Tuning a nanobody against a bacterial DUF2442 protein

The nanobody covered a patch of short helices, loops and strand on a bacterial DUF2442 domain-containing protein, where aromatic and aliphatic side chains lay among acidic residues and exposed backbone. All structures and outcomes here were predictions, with no affinity measurements behind them.

Target sequence: MVKITHLEVLEPFQLHLVFDDGVEKIIDGTQFIGEDSFTKPLADPLYFKQVQIYKNGRGIYWSNDYDICPDNLRYYIHAIETRSLQTTQVA

Starting nanobody, numbered sequentially: QVQLVESGGGLVQAGGSLRLSCAASGITFSKANMAWYRQDPGKQRALVARITTGGYTIYDDSVKGRFTISRDNAKNTVHLQMNSLKPEDTAVYYCNAFDPYSFQGYWGQGTQVTVSS

The predicted pose of the binder on its target:
């Protein structure tokens, strides 16, 4: 399981993520907005930006316990932008 | 078995209009966030517009005011009304469905839009 090492909210709903394998992704968080008690609050930018990384890097979560595991973020959820920082770091 | 079938693409003069449609089957459409992406040669698919299950919409800055995304949950369809088309809107347009609980995403096969000057 990949781990998340950095999380930042860009604009009201973009997630900038860095993973421990050196991959960097920007994900459009409006994908997660829904109609139930877990996903509807995500439509509020002030609530959305409260997202946190679990202490062990094994997911992101909001205060109502909606969470997303790192493998979904790294491998399955479509990104606005994906970069591998390792491919740009020539010794 | 999930299927997303795009239609409505084609050749149009600059300044013209097109309406893309995407018919979805094999998913719980009311739970899916729907989107249109487009792909320029040599680039990743880029978001054009998204409409969430609750009707919240997001547009790429390059299409704001010209394109309108809408959904019809009774017919399991999503539409993209494209007005004031420009040659730079030429691309393959893909329908996308995403379930925010299962994190399952699905893509259509794409429909070509070509805008001539």
């Amino acid at each position: 399981m990949v781990k998340i090492t950095h999380l930042e909210v860009l604009e009201p709903f973009q997630l900038h993520l860095v993973f421990d394998d050196g991959v960097e992704k920007i994900i459009d968080g409006t994908q997660f907005i829904g109609e139930d008690s877990f996903t509807k609050p995500l439509a509020d930018p002030l609530y959305f930006k409260q997202v946190q990384i679990y202490k062990n890097g094994r997911g992101i979560y909001w205060s109502n316990d909606y969470d997303i595991c790192p493998d979904n973020l790294r491998y399955y959820i479509h990104a606005i932008e994906t970069r591998s920082l390792q491919t740009t770091q020539v010794a | 078995q999930v299927q997303l079938v795009e239609s409505g693409g084609g050749l149009v003069q600059a300044g013209g209009s097109l309406r893309l449609s995407c018919a979805a089957s094999g998913i719980t459409f009311s739970k899916a966030n729907m989107a249109w992406y487009r792909q320029d040669p040599g680039k990743q698919r880029a978001l054009v517009a998204r409409i969430t299950t609750g009707g919240y919409t997001i547009y790429d800055d390059s299409v704001k005011g010209r394109f309108t995304i809408s959904r019809d949950n009774a017919k399991n369809t999503v539409h993209l009304q494209m007005n004031s088309l420009k040659p730079e809107d030429t691309a393959v347009y893909y329908c996308n469905a995403f379930d925010p609980y299962s994190f399952q995403g699905y893509w259509g096969q794409g429909t070509q839009v070509t805008v001539s000057s």

The first trial combined G54E, F98I and Y101L, and predicted binding deteriorated sharply. In the starting binder, G54 in CDR2 hydrogen-bonded through its backbone to target E35. In CDR3, F98 rested against target Q31, F32 and I77, while Y101 hydrogen-bonded to target D36 and T39 and lay against Y66. The variant could not be placed reliably, and any of the changes might have been responsible.

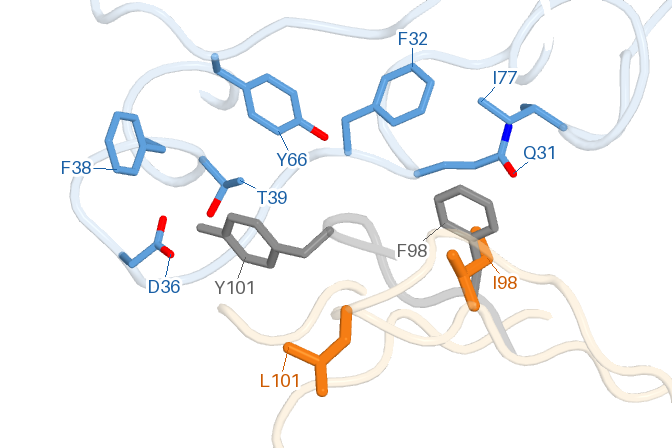
Y101L and F98I overlaid on the earlier pose near target F32, D36 and Y66, with old side chains gray, new ones orange and target residues blue. Each close-up shows one of several predicted models, with close polar atoms joined by dashes; only those that persist from model to model count as bonds in the text.

Incorporating F98L alone was predicted to reduce affinity greatly. Leucine kept the hydrophobic character but gave no dependable pose, suggesting that target Q31, F32 and I77 needed the breadth of a flat ring.

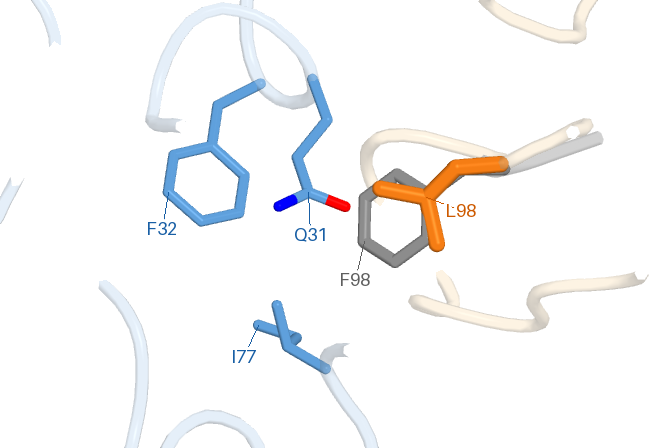
F98L beside target Q31, F32 and I77.

The N33F variant, altered in CDR1, was expected to associate far less readily than the starting design. The asparagine had hydrogen-bonded to the backbone of target Q31 and I33. Phenylalanine could not make those bonds and added bulk, which probably explained why no clear binding position emerged.

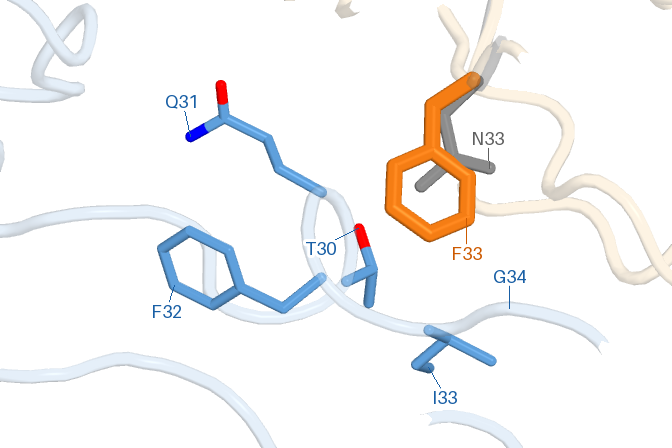
N33F overlaid on the earlier pose along target T30 to G34.

With I58M, Y101L and F103D introduced, computed affinity fell steeply. Binder I58 had leaned on target T30, and F103 in CDR3 had nestled among target F32, Y66, I68, N72 and I77. A charge in that largely nonpolar site was a plausible cause, but the pose was uncertain and the other changes could have contributed.

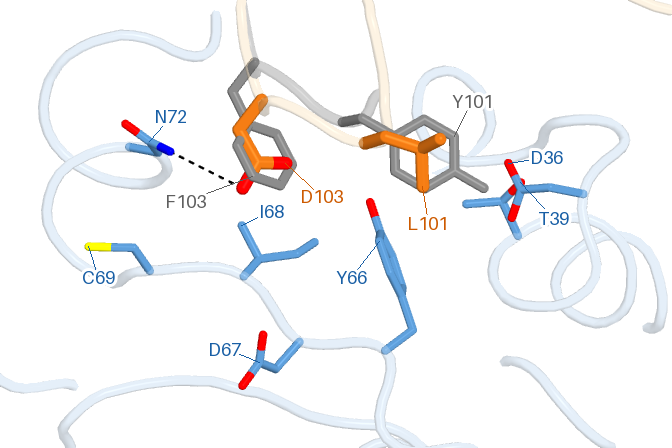
F103D and Y101L near target D36, T39, Y66, I68 and N72.

After G54D, predicted binding deteriorated, though less severely than in the earlier trials. The glycine backbone had bonded to target E35, and the variant had no well-defined placement. Aspartate may have been repelled by that glutamate, or the loop may have needed glycine's conformational freedom.

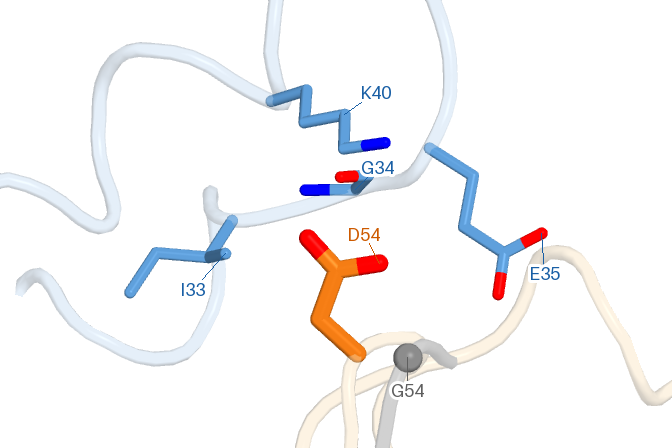
G54D near target I33, G34, E35 and K40.

Incorporating R50G, G54L and F98L was expected to weaken binding greatly, and the complex could not be modelled with confidence. Binder R50 in CDR2 had formed a salt bridge with target D28, hydrogen-bonded to T30 and lain along T30 and Q31. Glycine offered none of this, but F98L had already been damaging alone, so the arginine's worth remained unclear.

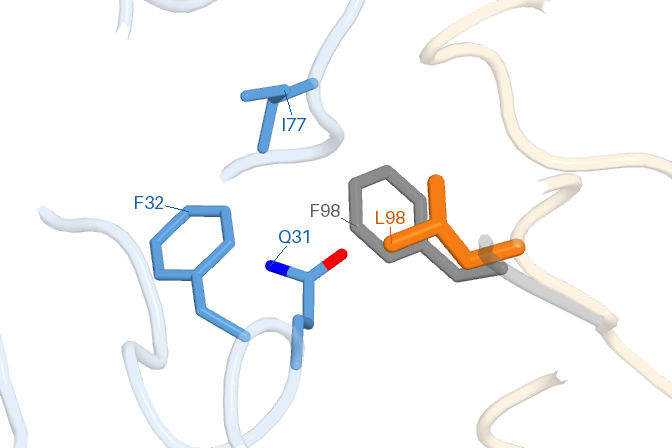
F98L overlaid on the earlier pose beside target Q31, F32 and I77.

A variant carrying K31Y, T52Y and T53S was predicted to associate much less readily. Binder K31 in CDR1 had made no lasting contact, while in CDR2 T52 rested on target I33 and T53 only grazed I33 to E35. Tyrosine at 52 may have crowded the target loop, although without a trustworthy pose this was conjecture.

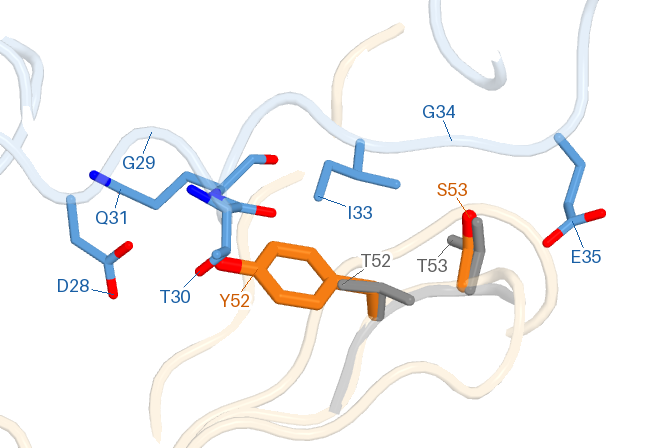
T52Y and T53S overlaid on the earlier pose near target Q31, I33, G34 and E35.

With Y101F introduced, predicted affinity rose, and this variant became the best design so far. Removing the hydroxyl ended the hydrogen bonds to target D36 and T39, but the ring still lay against both and against Y66, and now also met F38. The added nonpolar contact apparently outweighed the lost bonds, which often yield little at a surface where water competes for them.

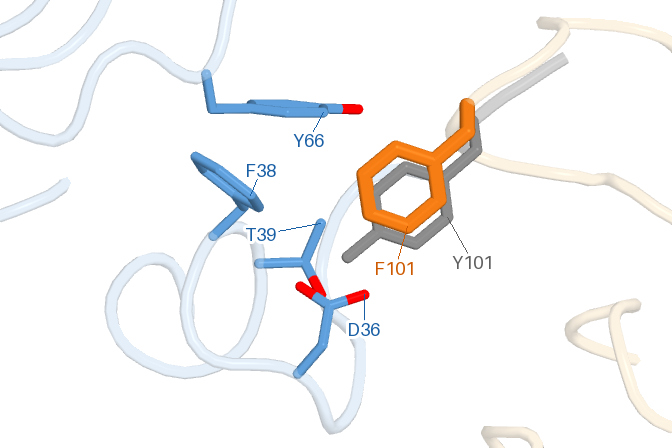
Y101F among target D36, F38, T39 and Y66.

When R50H, G54P and P100F were added to the Y101F design, modelled binding deteriorated sharply and no stable placement was found. Histidine was shorter than arginine and usually neutral, a poor substitute opposite target D28. Proline restricted position 54, which by then only brushed target E35. Binder P100 in CDR3 had rested on target F32 and bonded through its backbone to Y66. These effects could not be separated.

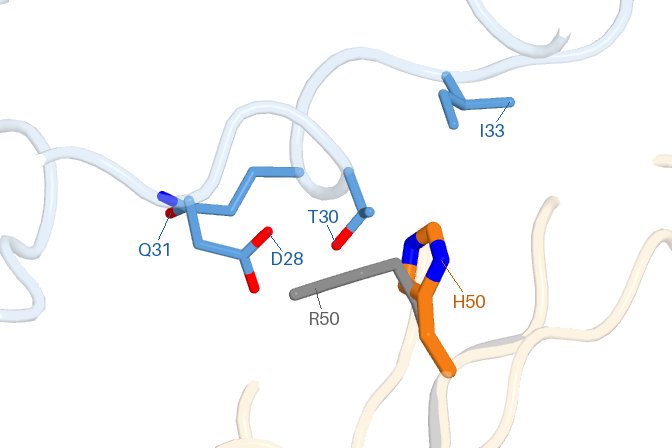
R50H overlaid on the earlier pose near target D28, T30, Q31 and I33.

Incorporating G55D, Y56W and F103E was predicted to cost a great deal of affinity. In CDR2, G55 had skimmed target E35 and Y56 had lain on target I33. The changes put one acid near a target glutamate and another in the hydrophobic site of binder F103, while enlarging the ring at 56. Each was a possible liability, and the unresolved pose singled out none.

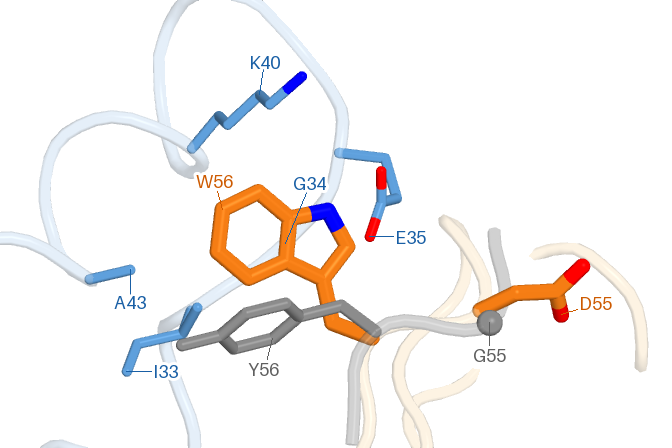
Y56W and G55D overlaid on the earlier pose near target I33, E35 and K40.

The F103Y variant was expected to associate far less readily than the best design so far. One added hydroxyl was enough to leave the pose in doubt. The site formed by target F32, Y66, I68, N72 and I77 probably lacked either room or a suitable partner for a polar tip.

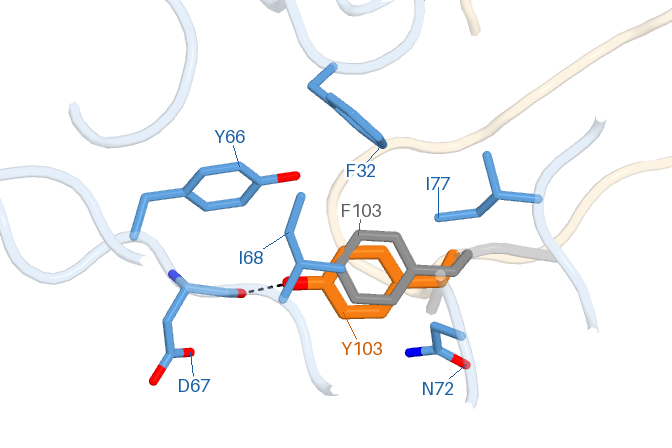
F103Y among target F32, Y66, I68, N72 and I77.

With P100I introduced, computed affinity fell substantially. Isoleucine lost the proline's contact with target F32 and its backbone bond to Y66, and only grazed target Q31, I33, G34 and T39. Elsewhere, binder F101 left target D36, framework residues Y37 and R45 let go of target H78, and Y37 bonded to target D28 instead. Such distant shifts suggested that proline had held CDR3 in a shape that seated the whole nanobody.

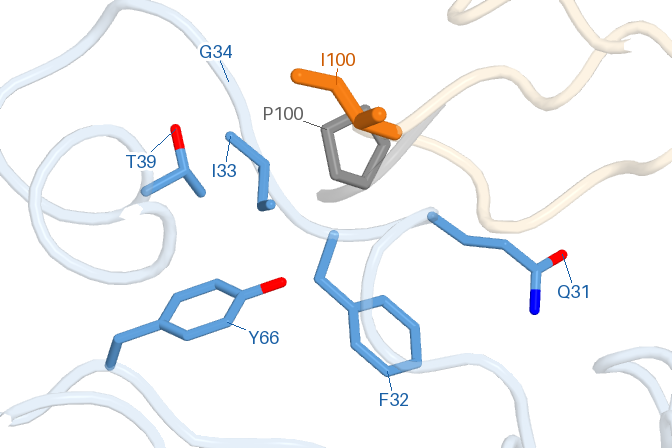
P100I near target Q31, F32, I33, G34, T39 and Y66.

After T52N, T53N and F101R, predicted binding improved greatly, and all three were carried forward in the new best design so far. Binder N52 exchanged nonpolar contact with target I33 for a hydrogen bond to its backbone. N53 bonded to the backbone of target E35, which threonine had only brushed. R101 gave up the ring's contacts with target T39 and Y66 but formed a salt bridge with D36 and stayed against F38, while binder P100 gained contact with target T39. Short amides seemed to suit the exposed backbone, and arginine an acid beside an aromatic ring, but no single change could be credited.

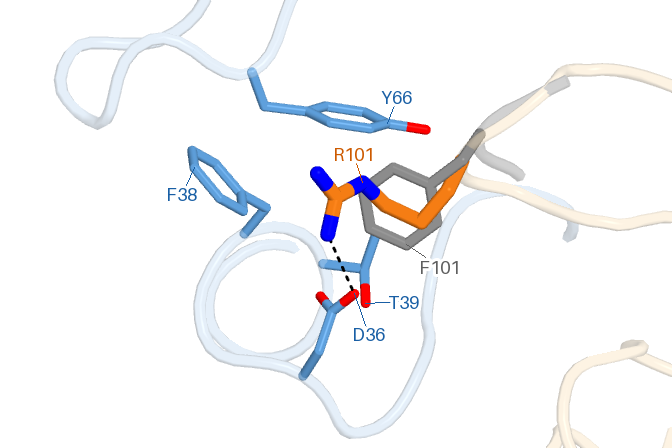
F101R near target D36, F38, T39 and Y66.

Incorporating F98V into this design was predicted to reduce affinity severely, and the binder's position became uncertain. Valine, smaller even than leucine, presumably could not span target Q31, F32 and I77.

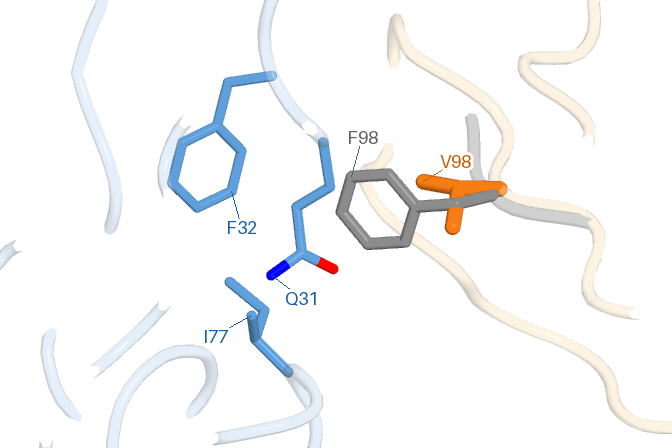
F98V overlaid on the earlier pose beside target Q31, F32 and I77.

The variant with N53T, F98H and R101K was expected to associate much less readily than the best design so far. Threonine removed the amide that had reached the backbone of target E35, and histidine offered target F32 and I77 a smaller, more polar ring. Lysine kept a positive charge for target D36 but lacked arginine's flat guanidinium group. No convincing pose emerged to show which mattered most.

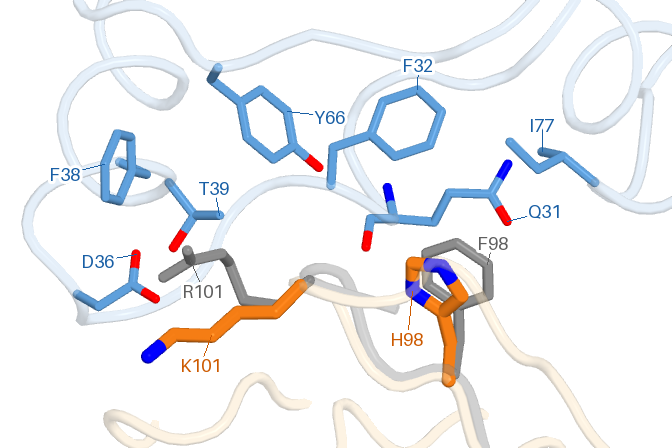
F98H and R101K overlaid on the earlier pose near target F32, D36, F38 and I77.

With N53R introduced, modelled affinity fell steeply and the pose became unreliable. A positive charge near target E35 might have looked attractive, but asparagine had bonded to that residue's backbone, and arginine was probably too long to do the same.

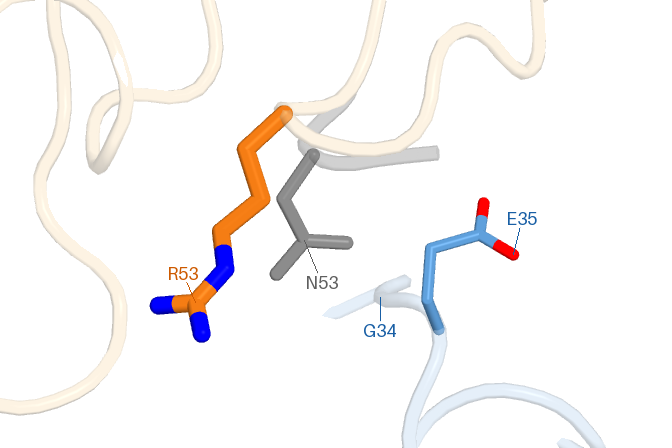
N53R beside target G34 and E35.

Following F98E, predicted binding deteriorated sharply, with no credible placement. Glutamate removed the ring and brought a charge toward target F32 and I77, where shedding its bound water would probably have been costly.

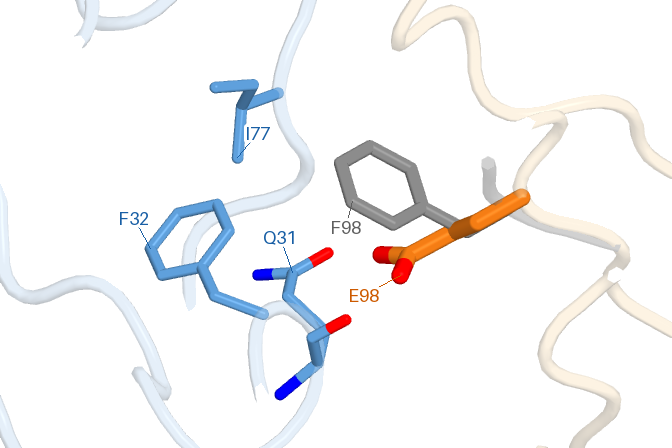
F98E overlaid on the earlier pose beside target Q31, F32 and I77.

The best design overall carried T52N, T53N and Y101R, the last reached by way of phenylalanine. It had a confidently modelled interface and was predicted to bind far better than the starting nanobody.

Final sequence: QVQLVESGGGLVQAGGSLRLSCAASGITFSKANMAWYRQDPGKQRALVARINNGGYTIYDDSVKGRFTISRDNAKNTVHLQMNSLKPEDTAVYYCNAFDPRSFQGYWGQGTQVTVSS

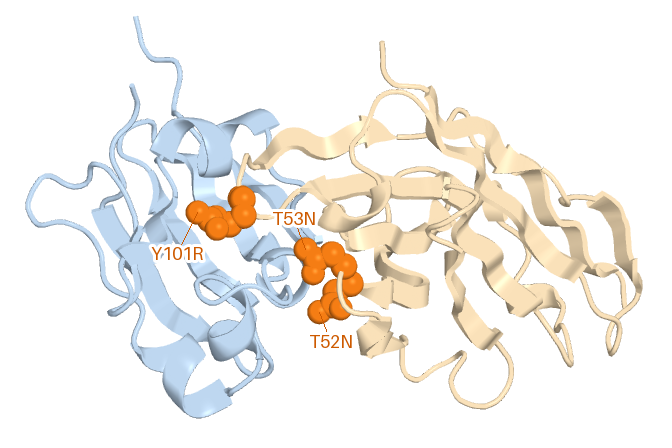
The final complex, with the target pale blue, the binder pale orange and side chains differing from the start as orange spheres.

The predictions favored a hydrophobic center, with binder F98 and F103 sharing target F32 and I77 and proline at 100 beside them. Around it they favored asparagines at binder positions 33, 52 and 53, bonding to the backbone of target Q31, I33 and E35, and arginine at 101, meeting target D36 and F38. The best design also kept R50 against target D28, I58 on target T30, and framework Y37, R45 and W107 at target H78, though none was tested alone. The changes to avoid were smaller or charged side chains at 98, a hydroxyl at 103, loss of the proline at 100, large replacements at 33 or 53, and aspartate in place of G54.